The target was acetate-CoA ligase from Neisseria shayeganii, possibly just one domain of it.

Target sequence: MIKVHKDGQYLIVHESTEQGHAKLGWNVVERDLPDEAEAMPLDPHKLGTAALKAELAARQIEVPEGAKKADLVALLEAALAAEGGGHD

Starting binder: SLRERIMEIAIRGFGQAQLLSPFLNRAYDYYFNAMLKAEGDERAFRRAAREFLDAAEDFLKLIRPRSERQRRLVEEAREAKERIKEFLRSN

The two are predicted to dock like this:
């Protein structure tokens, strides 16, 4: 994580947003901050299309043009299976 | 402008809360960049902003705050979500 500053305000954001924050006038003031997020179970069937797209993008999985929610669920389920349990 | 106000609300409201959930973190990262890439295209910006709100609604429900600080961060993100929703509706 990185800490950014603008007009007397500080935020802690992910490194992948650094250039975007810089374009909006936020300056990096600290790097290599710990990620405090807790891992949690995810059920793709409980997510909307927008949430599914974000998870797929994070895994660099391209969404086919015209994909329906069921297609997105199937893609994410396959990715999660490959990550967590194909050998267990 | 509408774009600048929405981006500022999102940054201030979600910038720390997204640290509490890897799911909200990834949604923030993806949609923050999508909103920036839509500069000059109001329809694309509004779509990215609306999709961010939809994803945030799903992922905020999954956060289980463990402290008063974490509860305040989640509440601030929910308030920011509602403020952005209102700006999109009113404009």
């Amino acid at each position: 994580m990185i800490k950014v500053h603008k007009d007397g305000q500080y935020l802690i954001v992910h490194e992948s947003t650094e250039q975007g924050h810089a374009k909006l006038g936020w300056n990096v003031v600290e790097r290599d901050l710990p990620d405090e997020a807790e891992a949690m179970p995810l059920d793709p069937h409980k997510l909307g299309t927008a949430a599914l797209k974000a998870e797929l993008a994070a895994r660099q999985i391209e969404v086919p043009e015209g994909a329906k929610k069921a297609d997105l669920v199937a893609l994410l389920e396959a990715a999660l299976a490959a990550e967590g349990g194909g050998h267990d | 402008s509408l774009r600048e106000r929405i981006m500022e609300i999102a940054i201030r409201g979600f910038g720390q809360a997204q640290l509490l959930s890897p799911f909200l973190n990834r949604a923030y990262d993806y949609y923050f960049n999508a909103m920036l890439k839509a500069e000059g295209d109001e329809r694309a910006f509004r779509r990215a902003a609306r999709e961010f709100l939809d994803a945030a609604e799903d992922f905020l429900k999954l956060i289980r705050p463990r402290s008063e600080r974490q509860r305040r961060l989640v509440e601030e993100a929910r308030e920011a979500k509602e403020r952005i929703k209102e700006f999109l509706r009113s404009n």

None of these binders was made or tested, so every structure and binding effect is a prediction.

## Variant 1

The first swaps were Y28->L/Y31->F/L62->Q. Binder Y28 had packed against and hydrogen-bonded to target H21, Y31 had done likewise with target A50, through its backbone, and L62 had grazed target L42. Predicted binding suffered badly. No reliable pose emerged, perhaps because both tyrosine hydroxyls were gone.

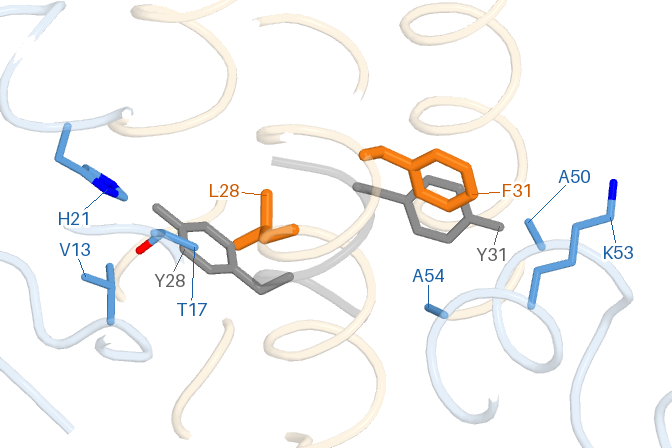
Y31->F and Y28->L near target H21 and A50, with old side chains gray, new ones orange and target residues blue. Only one of the repeated predictions is pictured each time, with dashes for its possible hydrogen bonds; a bond that most other predictions lack is treated as absent in the text.

## Variant 2

D29->L/Y31->F/F59->L altered the starting design's hydrogen bonds from D29 to target S16 and Y31 to target A50, and F59's packing on target L47, A51 and E55. For predicted binding, this was highly detrimental. The binder could not be placed confidently; losing polar anchors and an aromatic surface together may explain it.

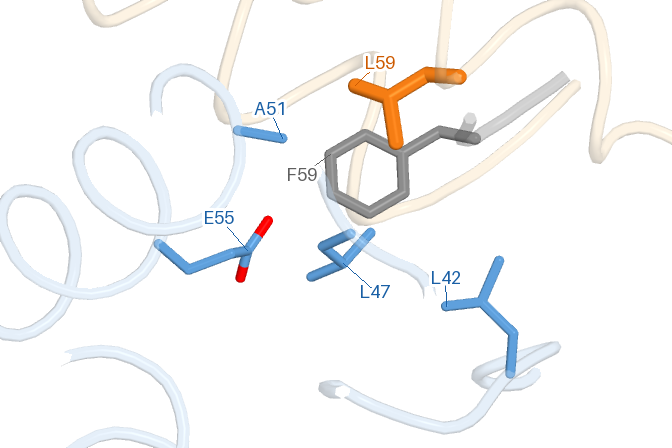
F59->L beside target L42, L47, A51 and E55.

## Variant 3

Y31->A/N33->S shortened the tyrosine on target A50 and an asparagine that brushed target S16. Under these swaps, the modelled interface became much weaker. Again there was no dependable pose. All three variants had changed Y31, suggesting that it mattered, though none changed it alone.

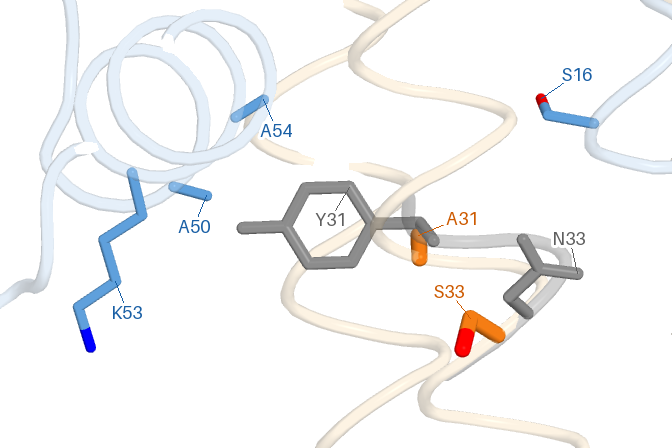
Y31->A and N33->S near target S16, A50, K53 and A54.

## Variant 4

F32->R/L36->Q made two helix 2 residues polar. F32 had covered target T17, G20, H21 and L24, and L36 had rested on target G20. The computed outcome was a more stable complex, and both swaps were carried forward.

R32 still reached target G20 and L24, while Q36 met L24. Binder I11 also gained target L24, and binder Q16 engaged target L11 and I12, so better seating of helix 1 may have contributed.

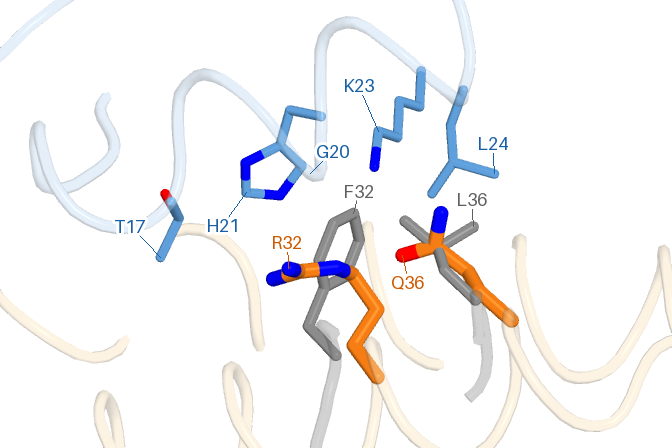
F32->R and L36->Q against target T17, G20, H21, K23 and L24.

## Variant 5

Next came Q18->L/D58->N/R69->M. Binder Q18 had hydrogen-bonded to target D35, D58 to the backbone of target G48, and R69 had formed a salt bridge with target E36. Predicted binding was far worse than that of the best design so far.

N58 kept the aspartate's contacts, but L18 and M69 found no lasting partners. Nonpolar side chains probably suited this acidic loop poorly.

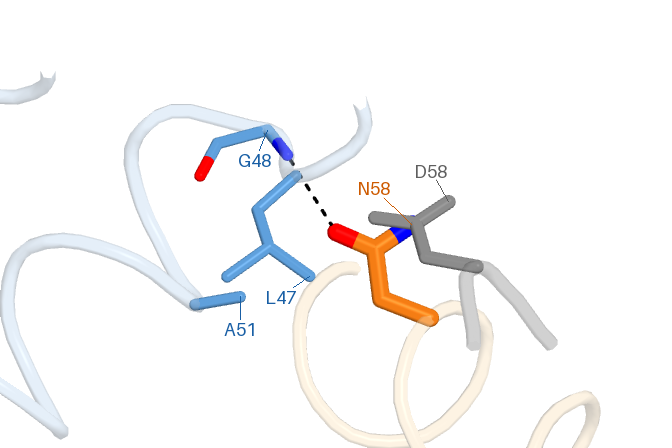
D58->N beside target L47, G48 and A51.

## Variant 6

Q36->W/L62->R enlarged the glutamine on target L24 and put a charge where leucine had skimmed target M40 and L42. The prediction was unfavorable.

W36 made no consistent contact, and R62 only grazed target E38 to M40. The binder shifted and its I11 left target L24 and W26, probably sacrificing useful hydrophobic packing.

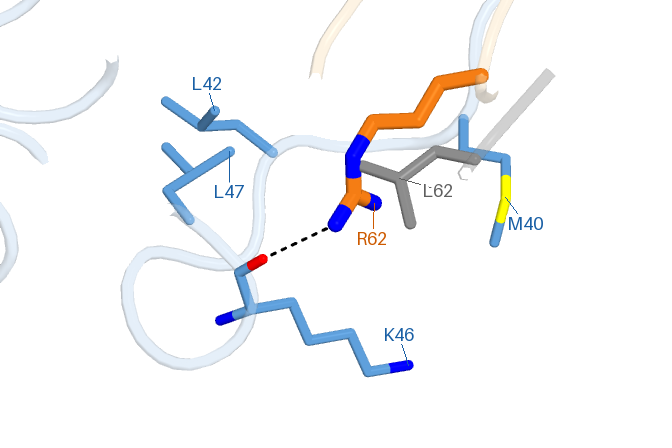
L62->R near target M40, L42, K46 and L47.

## Variant 7

In L19->N/R64->I, the leucine had packed on target M1 and E36, while the loop arginine had had no regular partner. Predicted binding improved, making this the best design so far.

In a shifted pose, binder N19, L20 and I64 formed backbone-to-backbone hydrogen bonds with target E36, A37 and E38, respectively. I64 also packed along target E38 to M40. Such bonds need no particular side chain, so the swaps may have helped by letting the backbones approach.

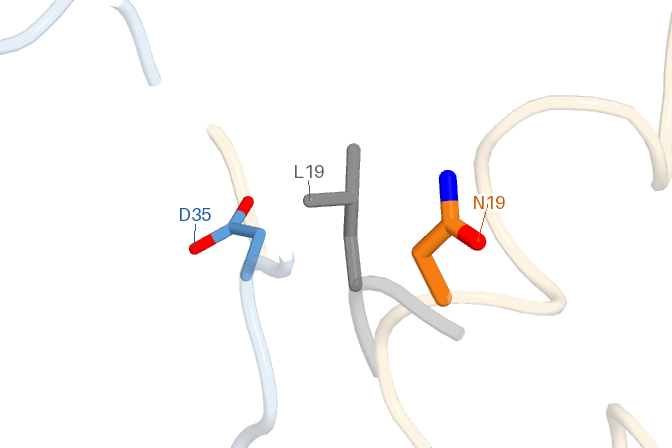
L19->N near target D35, with the old binder laid onto the new pose.

## Variant 8

N25->Q/Y30->F/R32->F changed the tyrosine on target A54 and A57, and two residues without stable contacts in the current pose. As far as predicted binding went, the set was neutral and was not kept.

Q25 hydrogen-bonded to target D35, F30 retained the tyrosine's packing, and F32 again covered target T17, G20, H21 and L24. The binder moved, however, losing its backbone bonds to target E36 and A37, which may have cancelled the gains.

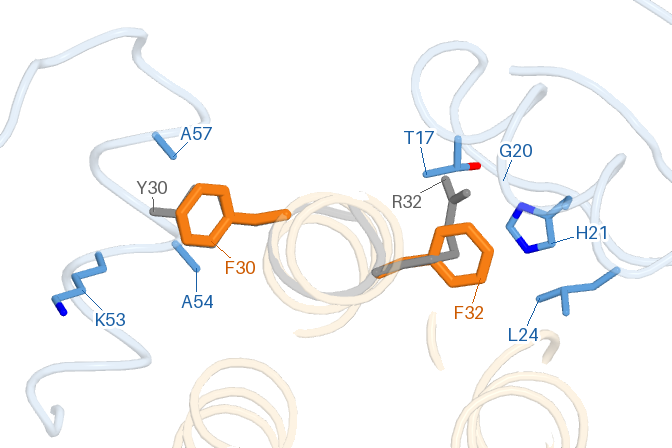
Y30->F and R32->F near target T17, G20, H21, A54 and A57, with the old binder laid onto the new pose.

## Variant 9

P22->Y/Q70->E replaced a proline packed on target E36 and a glutamine hydrogen-bonded to target D35. Under this pair, the predicted interface weakened greatly.

Y22 still touched target E36, but E70 lost the hydrogen bond, and binder N19 lost its backbone bond. Glutamate was probably unwelcome beside the acidic loop.

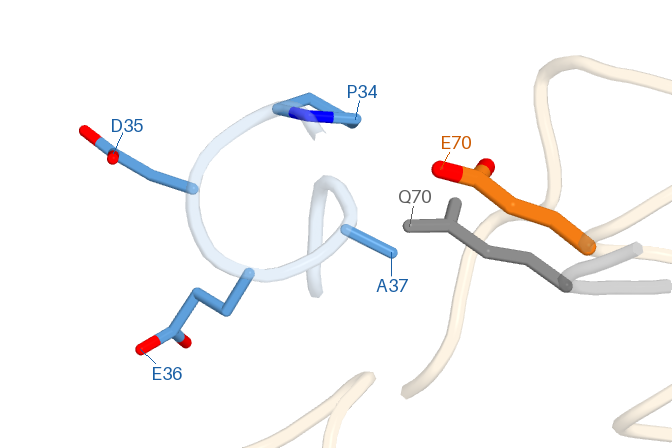
Q70->E beside target P34, D35, E36 and A37.

## Variant 10

P22->Y/Q70->Y put tyrosines at the same two positions facing target E36 and D35. The modelled complex was strongly destabilized.

Y70 packed on target E36 and A37, Y22 lost contact, and the shifted binder gave up its N19 and L20 backbone bonds. Charge alone therefore seemed insufficient to explain both variants; each had removed the proline and the glutamine's hydrogen bond.

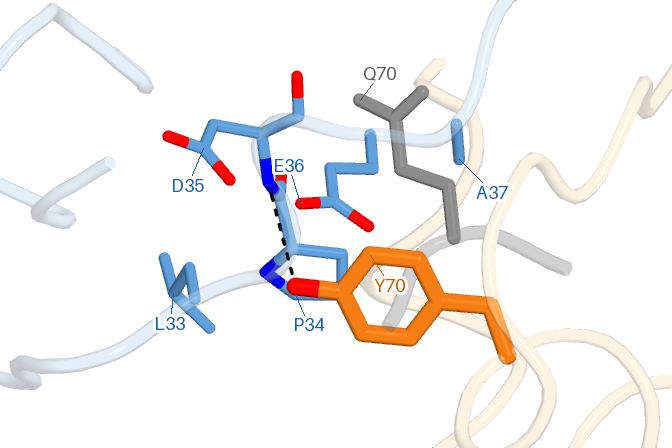
Q70->Y beside target L33 through A37.

## Variant 11

F23->N/F59->L/I64->E changed three hydrophobic residues: F23 on target L42 and E55, F59 on target L47, A51 and E55, and I64 along target E38 to M40. Predicted binding fell far below that of the best design so far.

N23 hydrogen-bonded to target E55, but L59 kept only target A51, and E64 disengaged as the pose moved. One polar contact apparently could not replace so much packing.

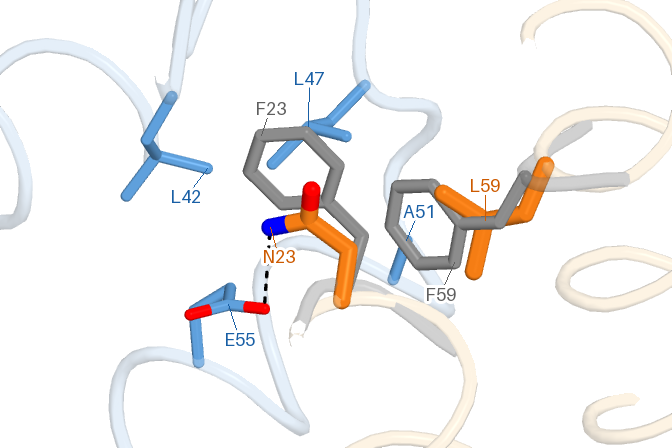
F59->L and F23->N near target L42, L47, A51 and E55, with the old binder laid onto the new pose.

## Variant 12

A55->L/I63->V enlarged an alanine lying against target A50 and A51 and trimmed an isoleucine brushing target A37 and E38. The prediction was very unfavorable. No convincing pose remained, plausibly because leucine did not fit between the closely packed helices.

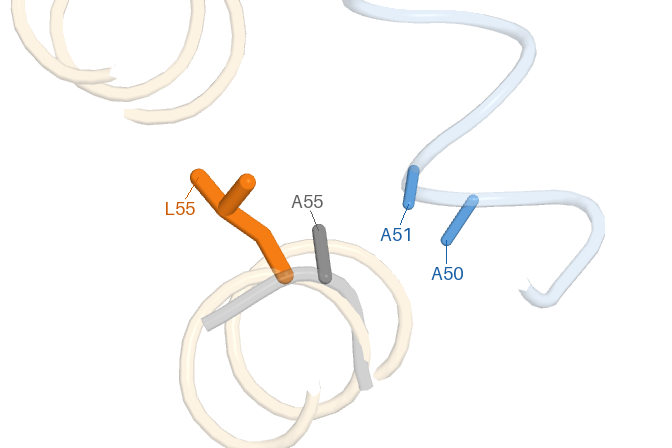
A55->L beside target A50 and A51, with the variant laid onto the earlier design's pose.

## Variant 13

F23->I/R26->K altered the ring on target L42 and E55, and the arginine that salt-bridged to target E55 and packed on A58. Predicted binding suffered severely. The binder's placement became uncertain, suggesting that shape mattered here beyond hydrophobicity and charge.

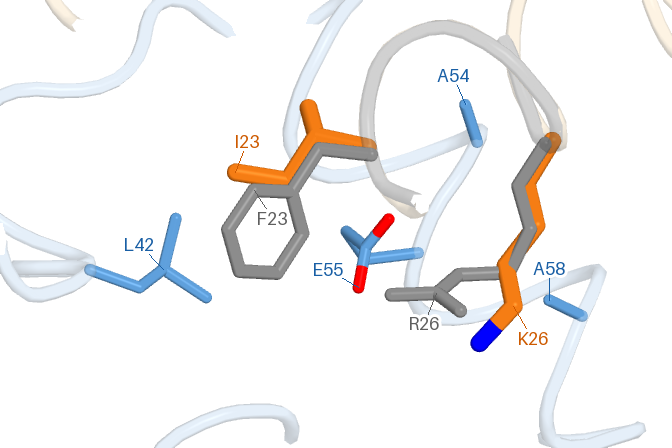
R26->K and F23->I near target L42, A54, E55 and A58, with the variant laid onto the earlier design's pose.

## Variant 14

A55->Y/I64->Y replaced the alanine against target A50 and A51 and the isoleucine along target E38 to M40. For computed binding, the pair was strongly detrimental.

Y55 scarcely reached target A50, while Y64 moved along to target A39 and P41, and the N19 and L20 backbone bonds disappeared. As with leucine, bulk at binder position 55 may have disrupted the fit.

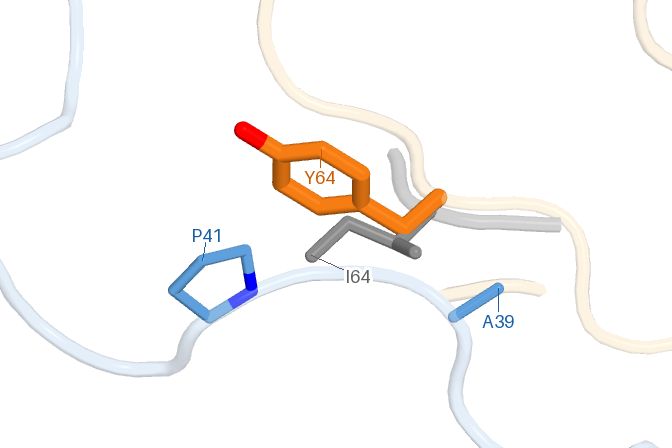
I64->Y near target A39 and P41, with the old binder laid onto the new pose.

## Variant 15

In L20->F/F23->N, the leucine had packed on target D35 and backbone-bonded to A37, and the phenylalanine had lain on target L42 and E55. The predicted interface became far weaker.

The pose shifted, leaving F20 just grazing target E38. N23 again bonded to target E55 without covering L42, so lost packing was a likely contributor.

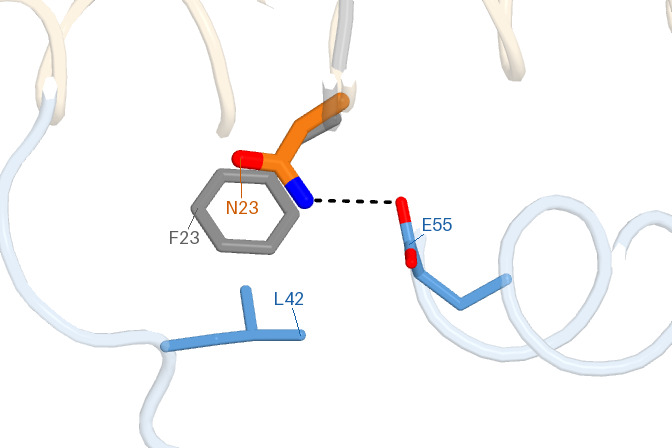
F23->N near target L42 and E55, with the old binder laid onto the new pose.

## Variant 16

N25->Q/D29->T/R32->F changed three helix 2 residues that lacked persistent contacts in the best design so far. The swaps were predicted to stabilize the complex and were kept.

Q25 packed on target M1 and hydrogen-bonded to D35, T29 met target H14, and F32 covered target T17, G20 and H21. As the binder shifted, its M7 and I11 regained target L24, at the expense of the backbone bonds to target E36 and A37. Compared with variant 8, this one added T29 and retained Y30; either could explain the difference.

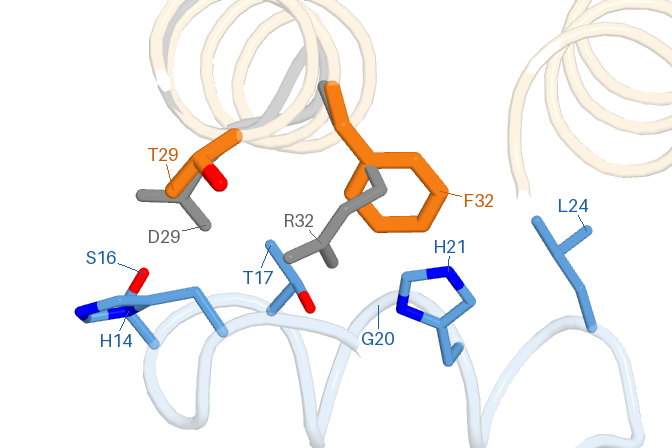
R32->F and D29->T near target H14, S16, T17, G20, H21 and L24, with the old binder laid onto the new pose.

## What the predictions favored

Variant 16 was the best overall, with a confidently modelled interface and far better predicted binding than the start. It carried L19->N/N25->Q/D29->T/L36->Q/R64->I, with position 32 back to phenylalanine.

Final binder: SLRERIMEIAIRGFGQAQNLSPFLQRAYTYYFNAMQKAEGDERAFRRAAREFLDAAEDFLKLIIPRSERQRRLVEEAREAKERIKEFLRSN

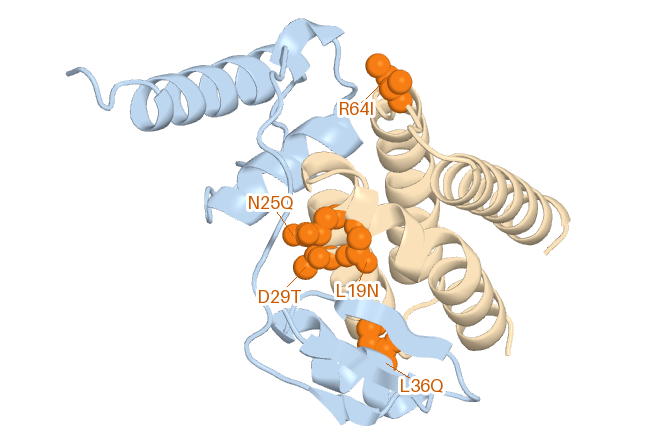
The final complex, with the target pale blue, the binder pale orange and side chains that differ from the start as orange spheres.

Because swaps always came in groups, individual preferences remained inferences. Against the target helix spanning A50 to A58, the predictions favored aromatic binder residues F23, Y31 and F59, with F23 also covering target M40 and L42. They favored a small residue at binder position 55 and R26 paired with target E55.

On the target surface from T17 to W26, the best model used binder M7, I11 and F32 for hydrophobic packing and Y28 for a hydrogen bond, although arginine was tolerated at 32. Near the acidic target loop around D35, the predictions favored binder P22, isoleucine at 64, and amides at 18, 19, 25 and 70.

The changes to avoid were bulk at binder positions 22, 36 and 55, smaller side chains at 23, 31 and 59, and nonpolar or acidic replacements for the hydrogen-bond donors facing that loop.